# Mutating a minibinder against the tail completion protein

Target, tail completion protein: MKTYDAIIRGFYAPLAAYLGRDLVQADTVAARPALPFASYKVLVPRIVQNGPESGHAEFDIGESSVTERKLTDIEATFSFNFYGRNDLEAMELAAKAEEYLDFVGEFALRDNGLTVVEVTNPQDRTLYLGDAYEYRVGFDVRFRVQEVKERISPLIDTAEIEQI

Starting binder: NHHSKDFPLLGEYSAEFIKNEEVRKLQEKYSKKFDEIHERIRAAGGDKEKIRELKREMDEAMKEYQRLVEEAFQ

This is the structural model for those sequences.
Amino acid sequence: MKTYDAIIRGFYAPLAAYLGRDLVQADTVAARPALPFASYKVLVPRIVQNGPESGHAEFDIGESSVTERKLTDIEATFSFNFYGRNDLEAMELAAKAEEYLDFVGEFALRDNGLTVVEVTNPQDRTLYLGDAYEYRVGFDVRFRVQEVKERISPLIDTAEIEQI
Amino acid sequence: NHHSKDFPLLGEYSAEFIKNEEVRKLQEKYSKKFDEIHERIRAAGGDKEKIRELKREMDEAMKEYQRLVEEAFQ
Repeated sequence: MKTYDAIIRGFYAPLAAYLGRDLVQADTVAARPALPFASYKVLVPRIVQNGPESGHAEFDIGESSVTERKLTDIEATFSFNFYGRNDLEAMELAAKAEEYLDFVGEFALRDNGLTVVEVTNPQDRTLYLGDAYEYRVGFDVRFRVQEVKERISPLIDTAEIEQI
Repeated sequence: NHHSKDFPLLGEYSAEFIKNEEVRKLQEKYSKKFDEIHERIRAAGGDKEKIRELKREMDEAMKEYQRLVEEAFQ
């Protein structure tokens, strides 16, 4: 299971609808959306939560196989950026997103399997692009999800049964 | 575009949302509803009980929106 895909699927629909603006993956070759818009990107890869063993194996024994499930809590950090036609518009979109992620959306995100562990303070990230400014505010969000891995082992080796 | 037959690329999810007309209409409709509830939360002036009820209303609307989005992708 791809952990980053599960996190994106958990936040995308709620956040995009709350913002009412395009929410896109950063660092793509796609044309940029109309301003204002938001972007997301994985900033810090998968971090396993390892207090005492954070995952445990569970076994489900069928007639001809065993299913093993390992359940592990993991965290990942995403960078969010908010782009505006001016600095105030970028700041307002960032504040709207921050309020959702930090407070308003808590239950909806949790229903999707996401816990928001931390939202960093918004920072001005405006860039000069030659003859215009890209007004931009950003912050990082650390999410926690439970990762489930499964494998199936046969109980009987039928591959050794000869036919003719 | 690579050997990605089994797994979609990271970020394809946003493209599927943006290009789907039915989902885009749902998002626009519910975004207006969320804006209305949000303004009522801000107007509540720190009244904890009113804010809790408005968050519940937001959660219910968000569940309905997500259910409709899932239906639109099937």

All structures and binding outcomes here were computed, not measured.

## P8Y + E12L

With P8Y + E12L, the binder was predicted to bind less tightly than the starting design, which served as the first lead. Its loop residue Pro8 had grazed target Lys2, and Tyr8 only grazed target Asp5. Binder position 12 made no lasting contact as either Glu or Leu, so the contacts did not explain the decline.

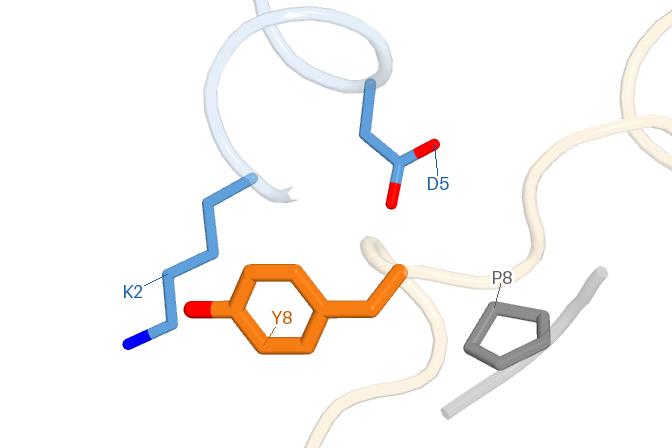
P8Y near target Lys2 and Asp5, with the old binder overlaid on the new pose (old side chain gray, new orange, target residues blue). These views use one predicted model apiece and draw its polar contacts as dashes; the text goes by what most predictions agree on, which may be fewer bonds.

## E12R + F17E

For predicted binding, E12R + F17E was strongly detrimental, and no reliable complex emerged. In the binder's first helix, Glu12 had lacked a stable partner, while Phe17 had rested against target Tyr12 and Ala13. Putting a charge on that hydrophobic patch was the likelier cause, though neither mutation was tested alone.

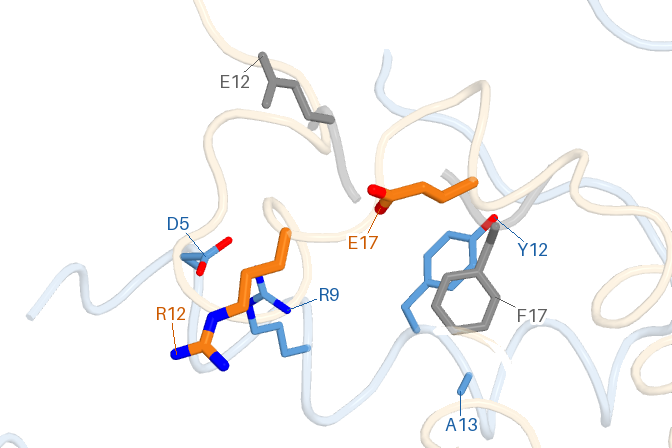
E12R + F17E overlaid on the earlier pose, with target Asp5, Arg9, Tyr12 and Ala13.

## F34H + D59E

The modelled effect of F34H + D59E was sharply negative, leaving the binder's placement uncertain. Its Phe34, in the second helix, had covered target Ala17 and Tyr18, whereas its Asp59, in the third, had only skimmed target Val104, Phe107 and Ala108. The more polar histidine may have suited its greasy site poorly.

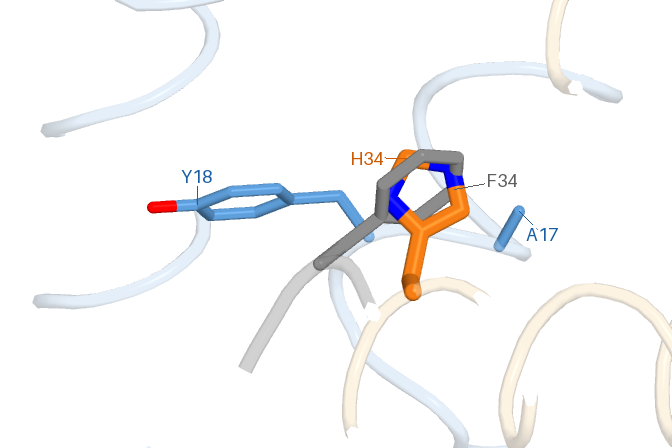
F34H beside target Ala17 and Tyr18.

## M62V + K63R

M62V + K63R left the predicted hold much looser than the current lead's. In the third helix, binder Val62 kept methionine's contacts with target Pro14 and Ala108 but no longer reached Tyr100, perhaps because it was too short. Binder Arg63 formed a salt bridge with target Asp111, which Lys63 had only brushed. Neither this nor added contacts from binder His38 and Lys55 compensated.

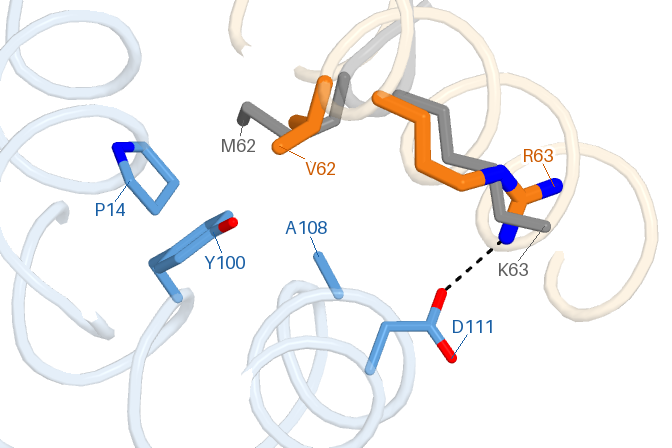
M62V + K63R with target Pro14, Tyr100, Ala108 and Asp111.

## I18R + Q27V

The I18R + Q27V candidate performed better than the current lead in the prediction and replaced it. Binder Ile18 had made only glancing contacts, but Arg18 formed a salt bridge with target Asp22 and lay against Val24. Binder Val27 had less contact with target Ala16 and Ala17 than Gln27 had, while binder Phe17 gained packing on Ala16. Arginine's reach and charge plausibly drove the gain, although the pair was not separated.

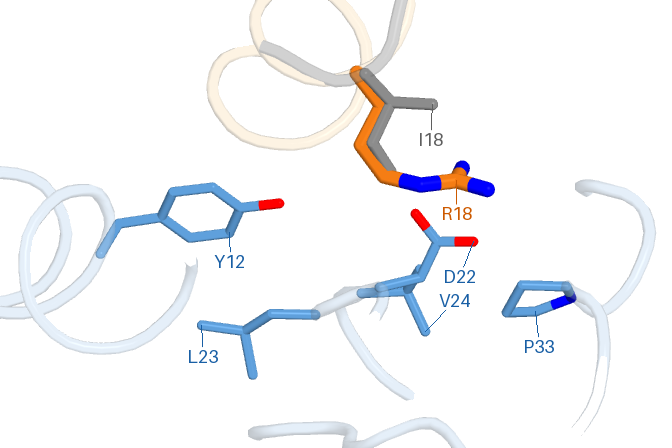
I18R among target Tyr12, Asp22, Leu23, Val24 and Pro33.

## F17V + Y65R

The binder bearing F17V + Y65R was predicted to engage far less tightly than the current lead, with no dependable pose. Its Phe17 had covered target Tyr12, Ala13 and Ala16. Its Tyr65, in the third helix, had packed against target Ala13 and Ala17 and hydrogen-bonded to the Ala13 backbone. Losing both rings probably stripped the cover from this alanine-rich helix.

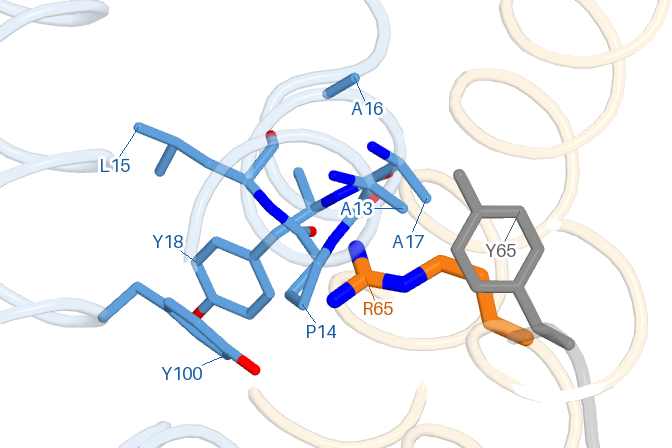
Y65R overlaid on the earlier pose, near target Ala13, Pro14 and Ala17.

## G11T + M62I

With G11T + M62I, the modelled binder bound about as tightly as the current lead, which was retained. Binder Thr11 preserved glycine's backbone hydrogen bond to target Gln25. Binder Ile62 only skimmed target Pro14 and Tyr100, where methionine had packed, and binder Met58 lost target Tyr18. New packing by binder Val27, Asp59 and Tyr65 may have offset these losses.

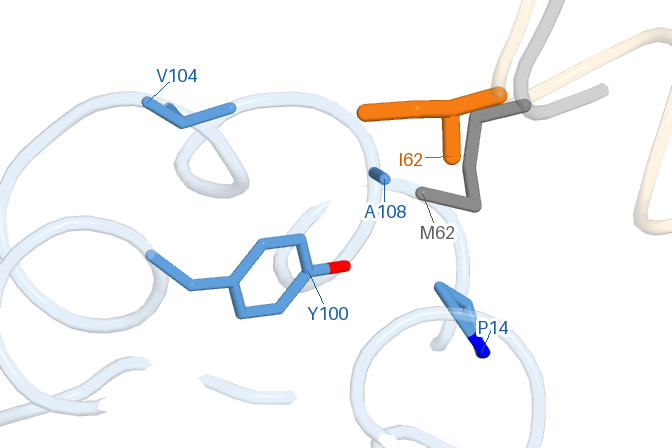
M62I with target Pro14, Tyr100, Val104 and Ala108.

## F34L + K63R

For predicted binding, F34L + K63R was neutral and was not adopted. Binder Leu34 still lay against target Ala17 but gave up Tyr18, suggesting that a smaller hydrophobic residue could suffice. Binder Arg63 kept the salt bridge to target Asp111 that Lys63 made in this lead. That tolerance pointed toward M62V as the cause of the earlier M62V + K63R drop.

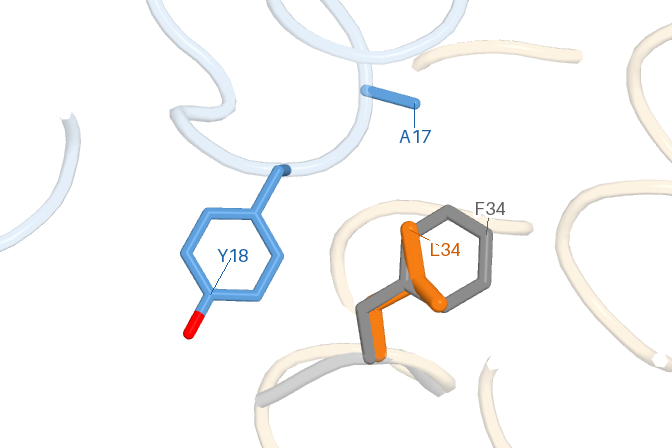
F34L beside target Ala17 and Tyr18.

## Y65R + Q66R

The computed effect of Y65R + Q66R was strongly negative, and the complex could not be modelled reliably. Besides removing the binder's Tyr65 ring, the pair replaced its Gln66, which had leaned on target Pro14 and hydrogen-bonded to Asn112. Both candidates carrying Arg65 had now fallen steeply, suggesting that charge fitted poorly over the target's alanines.

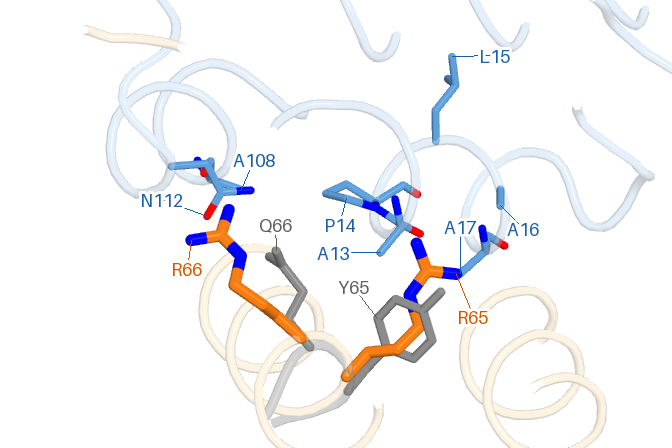
Y65R + Q66R overlaid on the earlier pose, with target Ala13, Pro14, Ala17 and Asn112.

## S4E + F7N

S4E + F7N left the predicted hold about as it was, and the current lead stayed. In the binder's opening loop, neither Ser4 nor Glu4 had a lasting partner, and Asn7 lost phenylalanine's packing against target Arg9. Binder Lys55 gained a salt bridge with target Glu106. The loop's side chains seemed to contribute little.

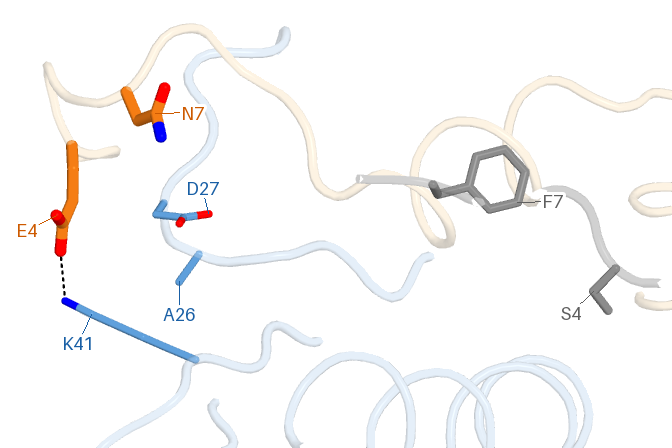
S4E + F7N with target Ala26, Asp27 and Lys41, the old binder overlaid on the new pose.

## S14N + M62I

The S14N + M62I candidate performed far worse than the current lead in the prediction, yielding no trustworthy pose. Binder Ser14, in the first helix, had sat against target Tyr12, and binder Met62 against target Pro14 and Tyr100. Since M62I had been tolerated alongside G11T, suspicion fell on asparagine, whose polar amide may have fitted badly beside the Tyr12 ring.

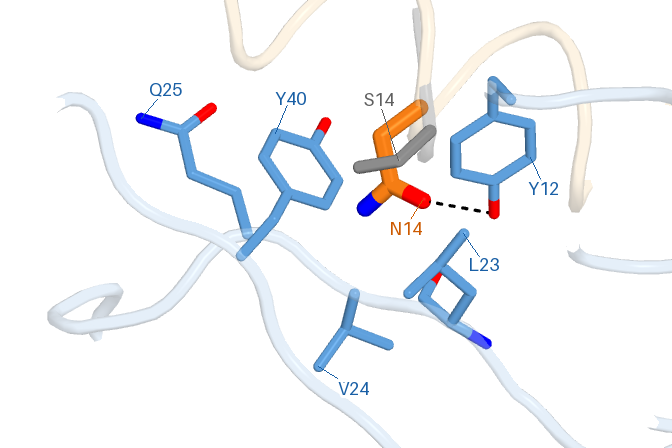
S14N near target Tyr12, Val24, Gln25 and Tyr40.

## L10A + S14V

The binder bearing L10A + S14V was predicted to engage more tightly than the current lead and became the new lead. Its Leu10 had packed against target Tyr4 and Ile8. Ala10 kept Ile8 and instead met target Asp5, through packing and a backbone hydrogen bond. Binder Val14 offered target Tyr12 a nonpolar surface in place of serine's.

Elsewhere, the binder's Phe7 backbone hydrogen-bonded to target Arg9, and its Met62 regained target Ala108. The first helix may have seated better, but neither mutation could be credited alone.

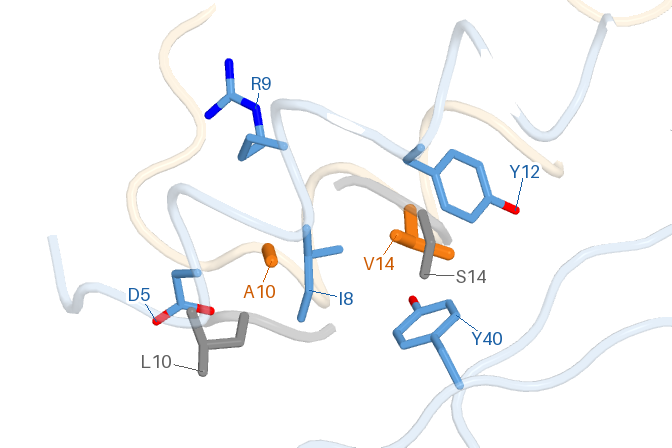
L10A + S14V with target Asp5, Ile8, Arg9, Tyr12 and Tyr40, the old binder overlaid on the new pose.

## F7M + D59F

With F7M + D59F, the binder was predicted to bind about as tightly as the current lead, which stood. Its Met7 kept the backbone hydrogen bond to target Arg9, an interaction that needs no particular side chain. Binder Phe59 packed against target Phe107 and Ala108, which aspartate had merely brushed, but this brought no clear gain.

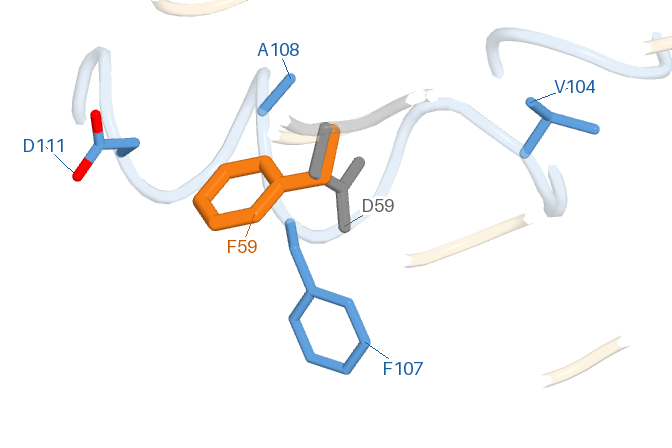
D59F near target Val104, Phe107, Ala108 and Asp111.

## R18F + Q66D

For modelled binding, R18F + Q66D was strongly detrimental. Binder Phe18 lay against target Tyr12, Ala16 and Asp22 but could not form arginine's salt bridge, and binder Phe17 lost Ala16. The shorter binder Asp66 gave up glutamine's hydrogen bond to target Asn112 and only grazed Pro14. Either lost polar link could have mattered, and new contacts from binder Lys55 did not make up the difference.

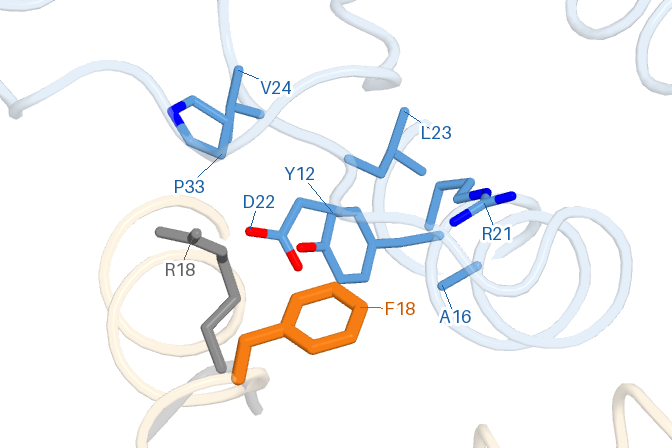
R18F among target Tyr12, Ala16, Asp22 and Val24.

## F17G + R18K

The predicted effect of F17G + R18K was sharply negative. Binder Gly17 made none of phenylalanine's contacts with target Tyr12, Ala13 and Ala16, and glycine also tends to destabilize helices. Binder Lys18 kept the positive charge but lost the salt bridge to target Asp22 and only skimmed Val24. Whether lysine alone would have served remained open.

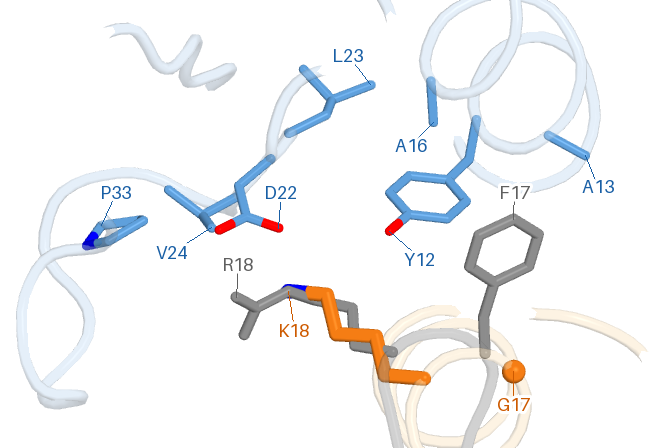
F17G + R18K with target Tyr12, Ala13, Ala16, Asp22 and Val24.

## D59A + Y65F

D59A + Y65F left the predicted hold essentially unchanged and was not kept. Binder Phe65 lost the hydrogen bond to the target Ala13 backbone but still covered Ala13 and Ala17, suggesting that the ring mattered more than the hydroxyl. Binder Ala59 packed against target Phe107 and Ala108, and binder Val27, Arg52 and Lys55 added contacts, without net benefit.

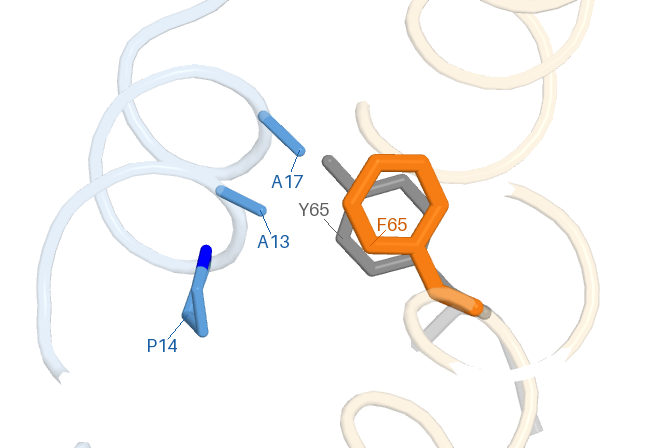
Y65F beside target Ala13, Pro14 and Ala17.

## The final design and what the predictions favored

The best design carried L10A + S14V + I18R + Q27V. Its interface was modelled with confidence, and it was predicted to bind better than the start.

Final binder: NHHSKDFPLAGEYVAEFRKNEEVRKLVEKYSKKFDEIHERIRAAGGDKEKIRELKREMDEAMKEYQRLVEEAFQ

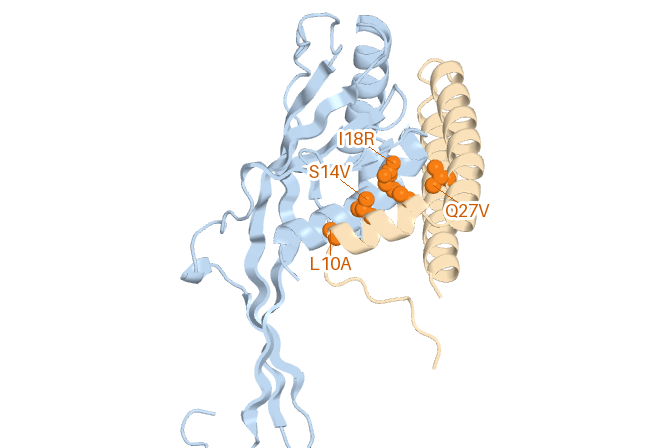
The final complex, with the target pale blue, the binder pale orange and side chains that differ from the start as orange spheres.

The predictions favored hydrophobic cover along the target helix spanning Tyr12 to Tyr18. On the binder, that meant rings at positions 17 and 65, Phe or Leu at 34, and a small nonpolar residue such as Val at 14. At binder position 62, Met reached target Tyr100 and Ile was tolerated in one pairing.

Around this core, they favored binder Arg18 against target Asp22, Gln66 against target Asn112, and Ala10 against target Asp5 and Ile8. Binder Tyr13, Ser31, Asp35, His38, Lys55 and Met58 also held contacts but were never mutated. Binder positions 4, 7 and 59 appeared permissive.

Because mutations came in pairs, individual blame remained an inference. The predictions nonetheless argued against shrinking or charging binder Phe17, and against Arg65, His34, Asn14, Val62, Phe18 or Asp66 in the binder. Extra contacts at the rim, around target Glu106 and Phe107, did not rescue a disturbed core.